Reshaping a minibinder against sigma-70

The target is RNA polymerase subunit sigma-70 from an unclassified Rathayibacter, or possibly one domain of it.

Target sequence: MSPPQSAREASFSELYEREYVSVVRFLRRRTDPERAADLAHEAFLIAWRRHDTAPSEDEAARAWLFTIARNCLLNDLRSQQRTTALTIRVAATTDAAARSPEDAIATRLDLYQAWQQLKPQHQEAIALTAWEGLDSPSAAGVLGITAVAFRLRLHRARTALRALLDPPSHQHHADSPALEAL

Starting binder sequence: MPLSPDRRWRFLPARAPDGSRAFVHVHFDERGRVEYAVIIYESGTSEKFPASEVTYDPRRNAYIADGIVFRIR

Computed backbone of the complex, before any changes:
């Protein structure tokens, strides 16, 4: 039996206020801002309807919301007759982590170009851990795969990205700070 | 819940005129005026209303969107 209606509404409002920004940011990496806002509201509508199944622990609830939001996005992509492969943008124009202006420009361009060449599933594995902050079991849950399969994919994704950032003919860019962050 | 410089919205449980559950997600500009609102219905739909169609009635504690009264709980 569900909790009393007023308690359920309060619990859901707290979840929404805690996680709305993180769900919008998750979606904005994967689609344009207007669609991201619409999909965030759709995801929270679904979460409200399924509130009885929401995990009680905050970080599990956040991963549960990302699962819902990702499914909303995939459904949206299919309704537009596009592929279901997600691409995840990395910022091309800003980076606060650089040690110097010259290093910042070269590092951003190298990372941006390497990232654009990653397979979508590799981008997603890195994004879920590095940017969304999920551990491997939680990220595996978002993707609907086993934790073992996710760890293998993440390893392959990191290996592929490092190879793209340090090809034999471009070795002088190999020590960029962005490579260490992944 | 700490207010951040980039949070200019409220998410409010409400009731539609038929008594069904709804949520009002209202967004404000930098001056605190309503910029737009999204009504999220228990029925599985949502609607977006521009500022010109949204007012707040403090006597009823309600947002009125295109003449539809959503009483805040």
């Amino acid at each position: 039996m569900s909790p009393p209606q007023s308690a359920r509404e309060a619990s859901f409002s707290e979840l929404y206020e805690r996680e709305y920004v993180s769900v919008v940011r998750f979606l904005r990496r994967r689609t344009d801002p207007e669609r991201a806002a619409d999909l965030a509201h759709e995801a929270f509508l679904i979460a409200w309807r399924r509130h009885d199944t929401a995990p009680s622990e905050d970080e599990a609830a956040r991963a549960w919301l990302f699962t819902i939001a990702r499914n909303c996005l995939l459904n949206d992509l299919r309704s537009q007759q596009r592929t279901t492969a997600l691409t995840i943008r990395v910022a091309a124009t800003t980076d606060a982590a650089a040690r110097s202006p010259e290093d910042a420009i070269a590092t951003r361009l190298d990372l941006y170009q390497a990232w654009q060449q990653l397979k979508p599933q590799h981008q997603e594995a890195i994004a879920l851990t590095a940017w969304e902050g999920l551990d491997s079991p939680s990220a595996a849950g978002v993707l609907g795969i086993t934790a073992v399969a996710f760890r293998l994919r993440l390893h392959r994704a990191r290996t592929a990205l490092r190879a793209l950032l340090d090809p034999p003919s471009h070795q002088h860019h190999a020590d960029s700070p962005a490579l260490e962050a992944l | 819940m700490p207010l951040s410089p980039d949070r200019r919205w409220r998410f409010l449980p409400a009731r539609a005129p038929d008594g069904s559950r709804a949520f009002v997600h209202v967004h404000f500009d930098e001056r605190g005026r309503v910029e737009y609102a999204v009504i999220i219905y228990e029925s599985g739909t949502s609607e977006k209303f521009p500022a010109s169609e949204v007012t707040y009635d403090p006597r009823r504690n309600a947002y009125i969107a295109d003449g539809i009264v959503f009483r805040i709980r």

Every structure and binding outcome here comes from computation rather than experiment.

The first variant puts R21S, F23L and S46A into the strands of the starting binder, which has no reliable pose to read contacts from. Is it true that they would impair recognition of the target? True, recognition is predicted to suffer. This variant cannot be placed reliably either, so contacts offer no explanation, and the start remains the reference.

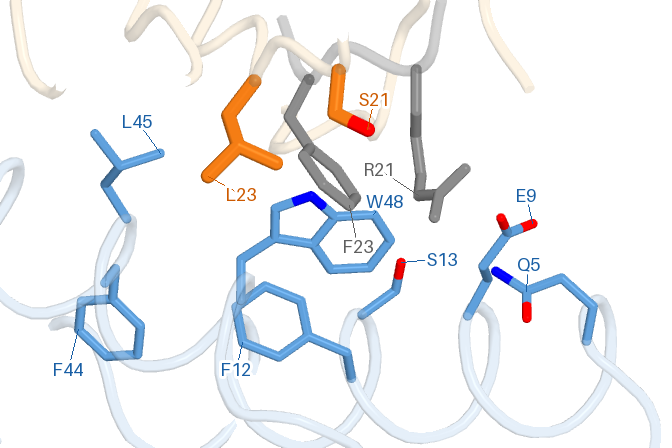
R21S and F23L near target Glu9, Phe12 and Trp48, with old side chains gray, new ones orange and target residues blue. Only one of the repeated predictions is pictured each time, with dashes for its possible hydrogen bonds; a bond that most other predictions lack is treated as absent in the text.

Does R21S alone reduce binding? No, it greatly increases predicted binding and becomes the reference. The binder now settles into a defined pose, its Ser21 resting against target Glu9 and hydrogen-bonding to it. Arginine could also pair with glutamate, so the gain may come from removing a long, charged side chain that fits poorly here.

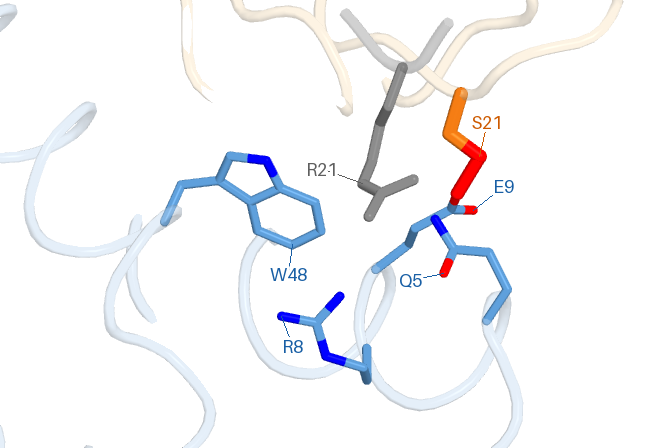
R21S beside target Gln5, Arg8, Glu9 and Trp48.

Binder Ile40 lies against target Phe12 and Trp48. If the binder carried I40F, would binding get stronger? No, it is predicted to weaken sharply. The ring meets target Tyr16, His41, Phe44 and Leu45, while binder His25 loses its packing and His27 its hydrogen bond with target His41. Among these neighbours, the larger residue may disturb the arrangement around that histidine.

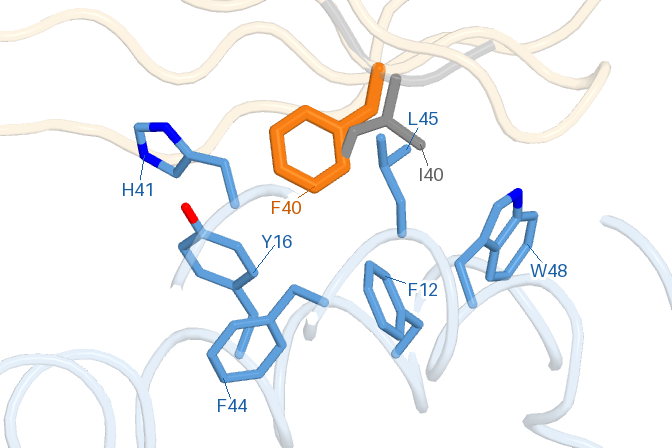
I40F among target Phe12, Tyr16, His41, Phe44, Leu45 and Trp48.

Binder Ser46, on the fourth strand, touches target Leu45. Assume S46I were introduced: is binding predicted to drop? Yes, it is predicted to drop. Isoleucine keeps that contact and also reaches target His41 and Glu42. A branched, greasy side chain may sit badly against these polar residues, even though it touches more of the target.

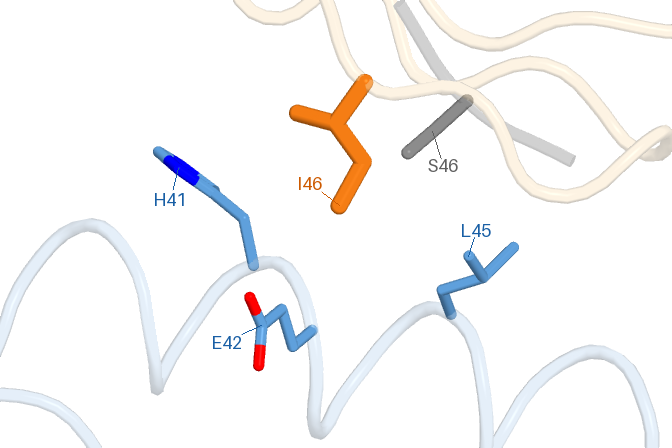
S46I beside target His41, Glu42 and Leu45.

In a binder loop, Pro5 grazes target Arg28, and Arg7 leans on target Val21 near the like-charged Arg25. On the third strand, binder Val38 contacts target His41. Would you expect P5V, R7G and V38A to destabilise the complex? Yes, severe destabilisation is predicted, and no dependable pose remains. A looser loop or thinner packing could be responsible, but the substitutions cannot be separated.

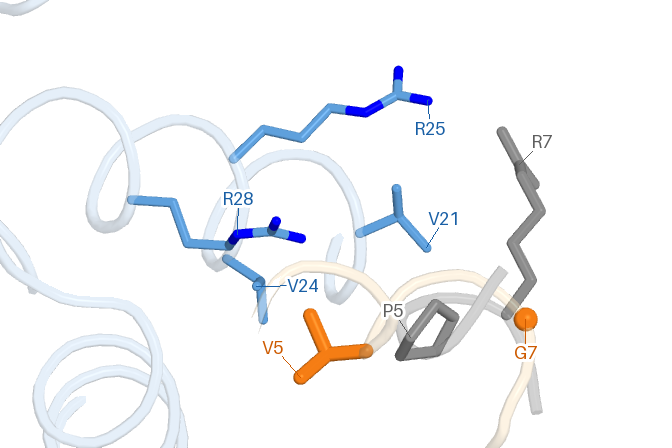
P5V and R7G near target Val21, Val24, Arg25 and Arg28.

Next come P5A, Y36H and G44E. Binder Pro5 brushes target Arg28, Tyr36 skims target Ala37 and His41, and Gly44 makes a backbone hydrogen bond to target Arg49. Is this a better, worse or equivalent binder? A far worse one in the prediction, with no settled placement. Glycine permits backbone shapes that glutamate resists, which is one possible cause among these changes.

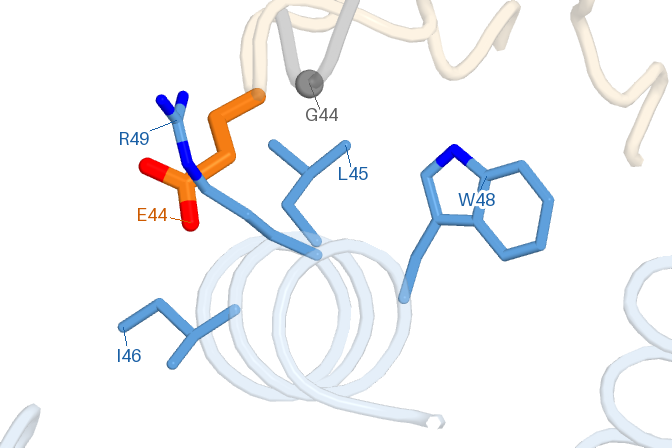
G44E near target Leu45, Ile46, Trp48 and Arg49.

Binder Ser21 hydrogen-bonds to target Glu9, and binder Ser46 touches target Leu45. Is it true that S21F with S46I would impair recognition? True, modelled recognition is impaired. Phe21 lies against target Glu9 without the hydrogen bond, and Ile46 trades target Leu45 for His41 and Glu42. Binder Phe23 also loses contact with target Glu9. Since S46I is unfavorable alone, this says little about phenylalanine.

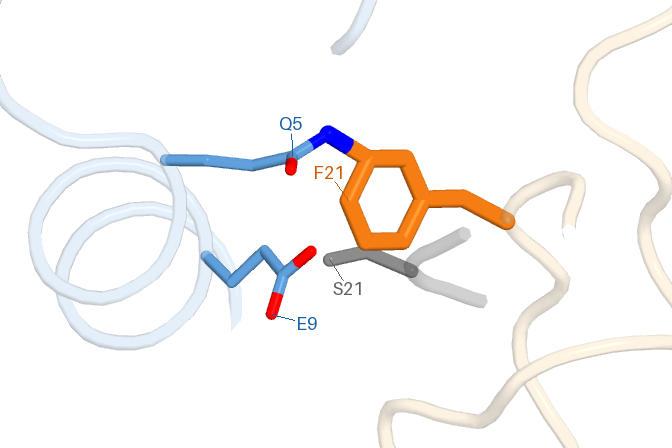
S21F beside target Gln5 and Glu9.

Binder Asp6 forms a salt bridge from the loop to target Arg25. Does D6R reduce binding? Yes, computed binding falls steeply, and the pose becomes uncertain. Reversing the charge probably turns attraction into repulsion beside target Arg25 and Arg28.

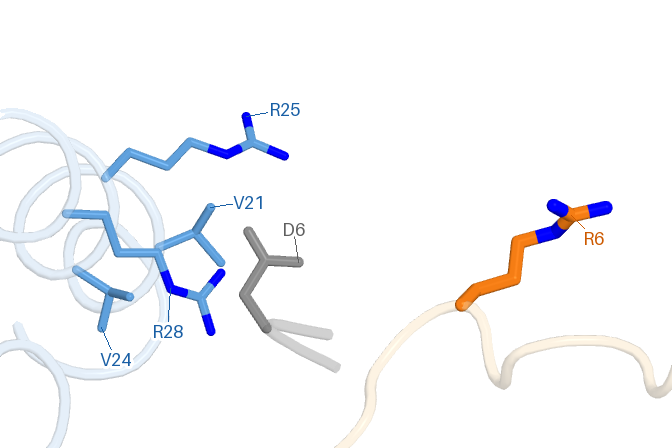
D6R laid onto the reference pose, near target Val21, Val24, Arg25 and Arg28.

Binder Tyr41, on the third strand, has a backbone hydrogen bond to target Trp48. If the binder carried Y41W, would binding get stronger? No, it is expected to weaken greatly, and no clear pose emerges. A backbone contact does not explain this side-chain preference, though the larger ring might disrupt the binder's own fold.

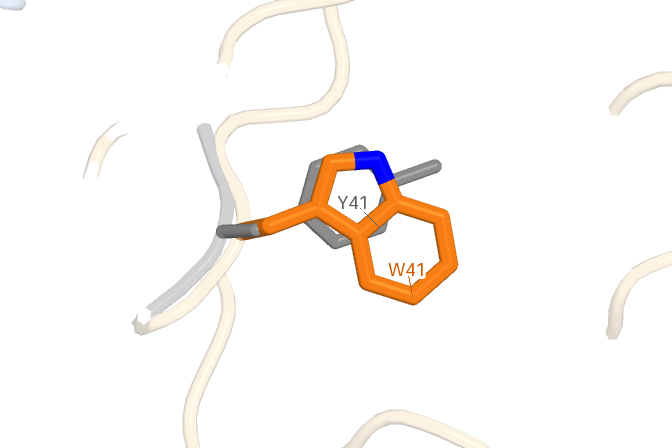
Y41W laid onto the reference pose, with no target residue close enough to draw.

Assume D6Y and G44E were introduced, replacing the binder's partners for target Arg25 and Arg49. Is binding predicted to drop? Yes, it is predicted to drop a long way, leaving the binder without a reliable position. Tyrosine cannot form the salt bridge, and glutamate may strain the backbone, so either could contribute.

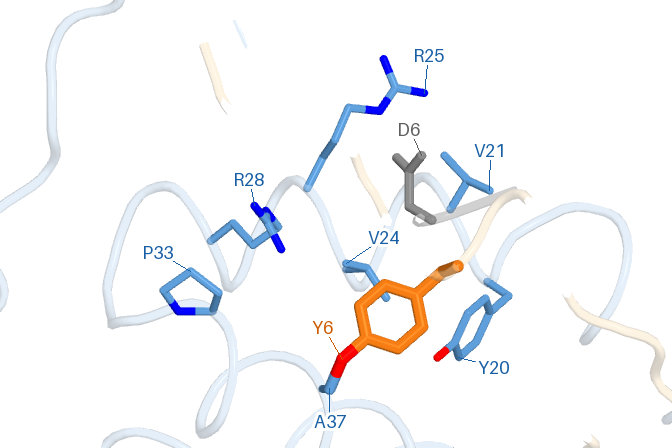
D6Y near target Tyr20, Val21, Val24, Arg25 and Arg28.

Binder Ser4 sits in a loop with no lasting target contact, while Ser21 hydrogen-bonds to target Glu9. Would you expect S4P with S21F to destabilise the complex? No, the complex is predicted to be stabilised, and both substitutions join the reference.

Binder Phe21 spreads across target Gln5, Glu9 and Trp48. Binder Arg7 leaves target Arg25 for a salt bridge with Glu17, and binder Trp9 gains target Tyr16. The bridge from binder Asp6 disappears, so it is evidently dispensable here. Proline may reorient the loop while the ring adds contact surface, but neither is tested alone.

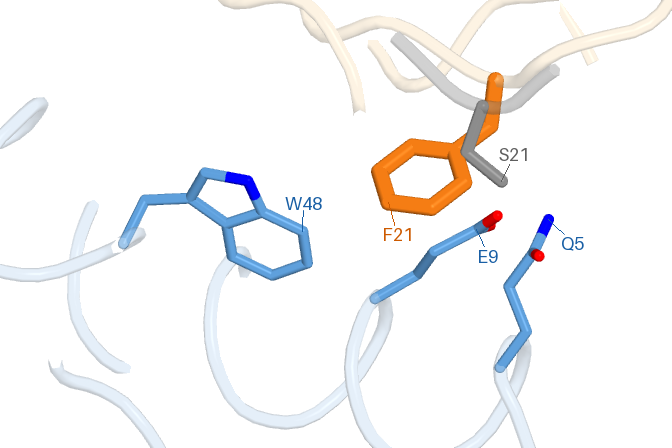
S21F beside target Gln5, Glu9 and Trp48.

Now consider F21Y, G44Y and S46V. Binder Phe21 covers target Gln5, Glu9 and Trp48, Gly44 bonds to target Arg49, and Ser46 meets target Leu45. Is the result better, worse or equivalent? It is a worse predicted binder. Tyr21 loses target Trp48, Tyr44 rests on target Trp48 and Arg49 without the backbone bond, and Val46 keeps target Leu45. The new packing may not repay the lost bond.

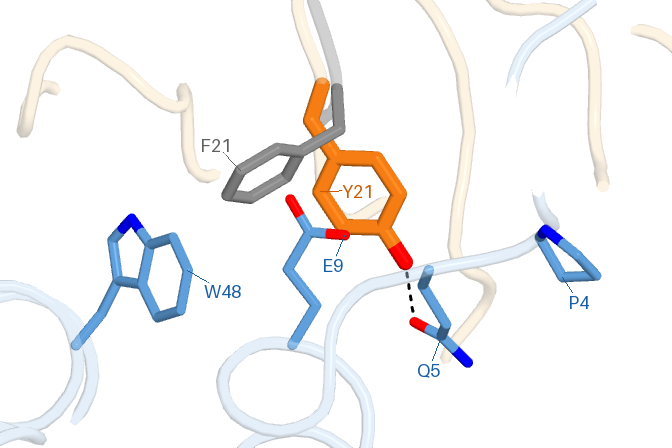
F21Y near target Pro4, Gln5, Glu9 and Trp48.

Binder Arg7 pairs with target Glu17, while Phe21 and, faintly, the loop residue Glu42 touch the patch around target Gln5 and Trp48. Is it true that R7S, F21V and E42D would impair recognition? True, predicted recognition is badly impaired, with no trustworthy pose. Removing a salt bridge while shortening the other side chains may loosen both ends of the interface.

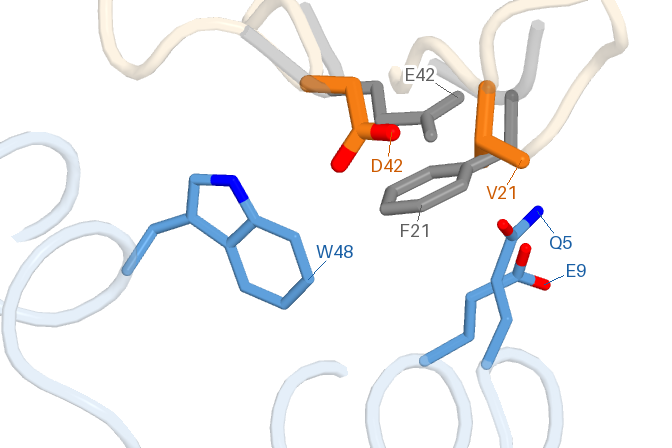
F21V and E42D laid onto the reference pose, near target Gln5, Glu9 and Trp48.

Binder Ser46 still touches target Leu45. Does S46I reduce binding in the current reference? Yes, it greatly reduces modelled binding. Isoleucine again spans target His41, Glu42 and Leu45, and binder His25 exchanges packing for a hydrogen bond with target His41. Farther away, binder Trp9 loses target Val21 and binder Phe23 loses target Glu9, suggesting that bulk here shifts the whole sheet.

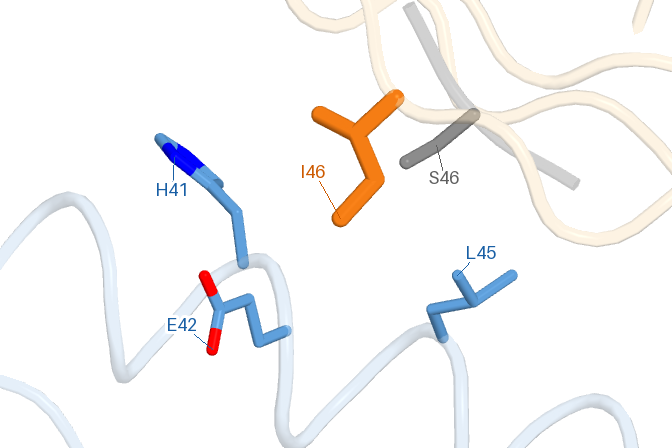
S46I next to target His41, Glu42 and Leu45.

Binder Arg7 bridges to target Glu17, Tyr36 lies on target His41, and Thr45 just reaches target Leu45. If the binder carried R7H, Y36N and T45F, would binding get stronger? No, it is computed to weaken drastically, and the pose is unresolved. Losing the charge pair and the aromatic contact are both plausible causes, and the added phenylalanine cannot be excluded.

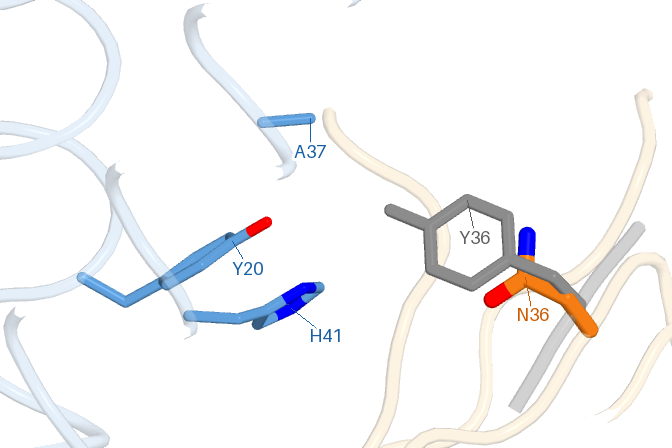
Y36N near target Tyr20, Ala37 and His41.

Binder Leu3 has no persistent target contact, His27 now only grazes target Tyr20, and Ile40 sits against target Phe12 and Trp48. Assume L3R, H27Q and I40F were introduced: is binding predicted to drop? No, it is predicted to rise, and all three are kept.

Binder Arg3 stays clear of the target, and Gln27 still grazes target Tyr20. Phe40 nestles among target Tyr16, His41, Phe44 and Leu45. Binder Arg15 gains a salt bridge to target Glu9 and Tyr41 a backbone bond to target Trp48, although Phe21 leaves that tryptophan. In contrast to the earlier I40F variant, binder His25 stays against target His41. The accompanying or inherited substitutions may therefore let the ring fit, but none can be singled out.

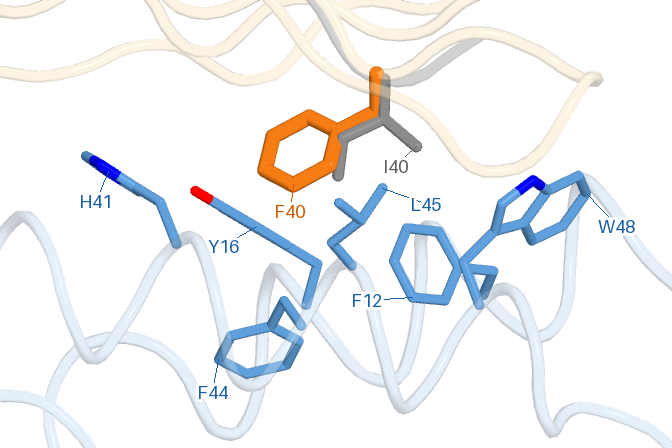
I40F surrounded by target Phe12, Tyr16, His41, Phe44, Leu45 and Trp48.

This variant is the best overall, with far stronger predicted binding than the start, from which it differs by L3R, S4P, R21F, H27Q and I40F.

Final binder sequence: MPRPPDRRWRFLPARAPDGSFAFVHVQFDERGRVEYAVIFYESGTSEKFPASEVTYDPRRNAYIADGIVFRIR

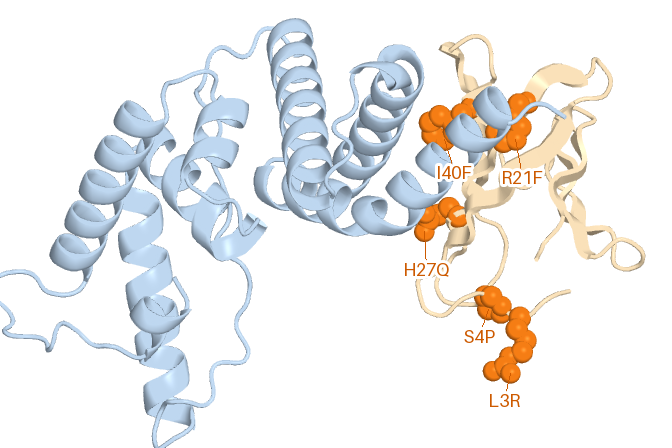
The final complex, with the target pale blue, the binder pale orange and side chains that differ from the start as orange spheres.

The predictions favor a sheet that lays aromatic side chains across the target's helices. Binder Trp9 and Phe11 cover the stretch from target Phe12 to Val21, Phe23 meets target Glu9, Phe12 and Trp48, and Phe21 rests on target Glu9. Binder His25, Tyr36, Val38 and Phe40 gather around target His41, with His25 also hydrogen-bonding to target Tyr16. Phenylalanine at binder position 40 is favored only in a suitable sequence context.

Around this core, the predictions favor complementary charges: binder Arg7, Arg15 and Lys48 pair with target Glu17, Glu9 and Asp38, respectively. They also favor keeping binder Tyr41 and Gly44, which make backbone bonds to target Trp48 and Arg49, and a small, polar serine at 46. In the binder, they argue against arginine at 6 or 21, tryptophan at 41 and isoleucine at 46.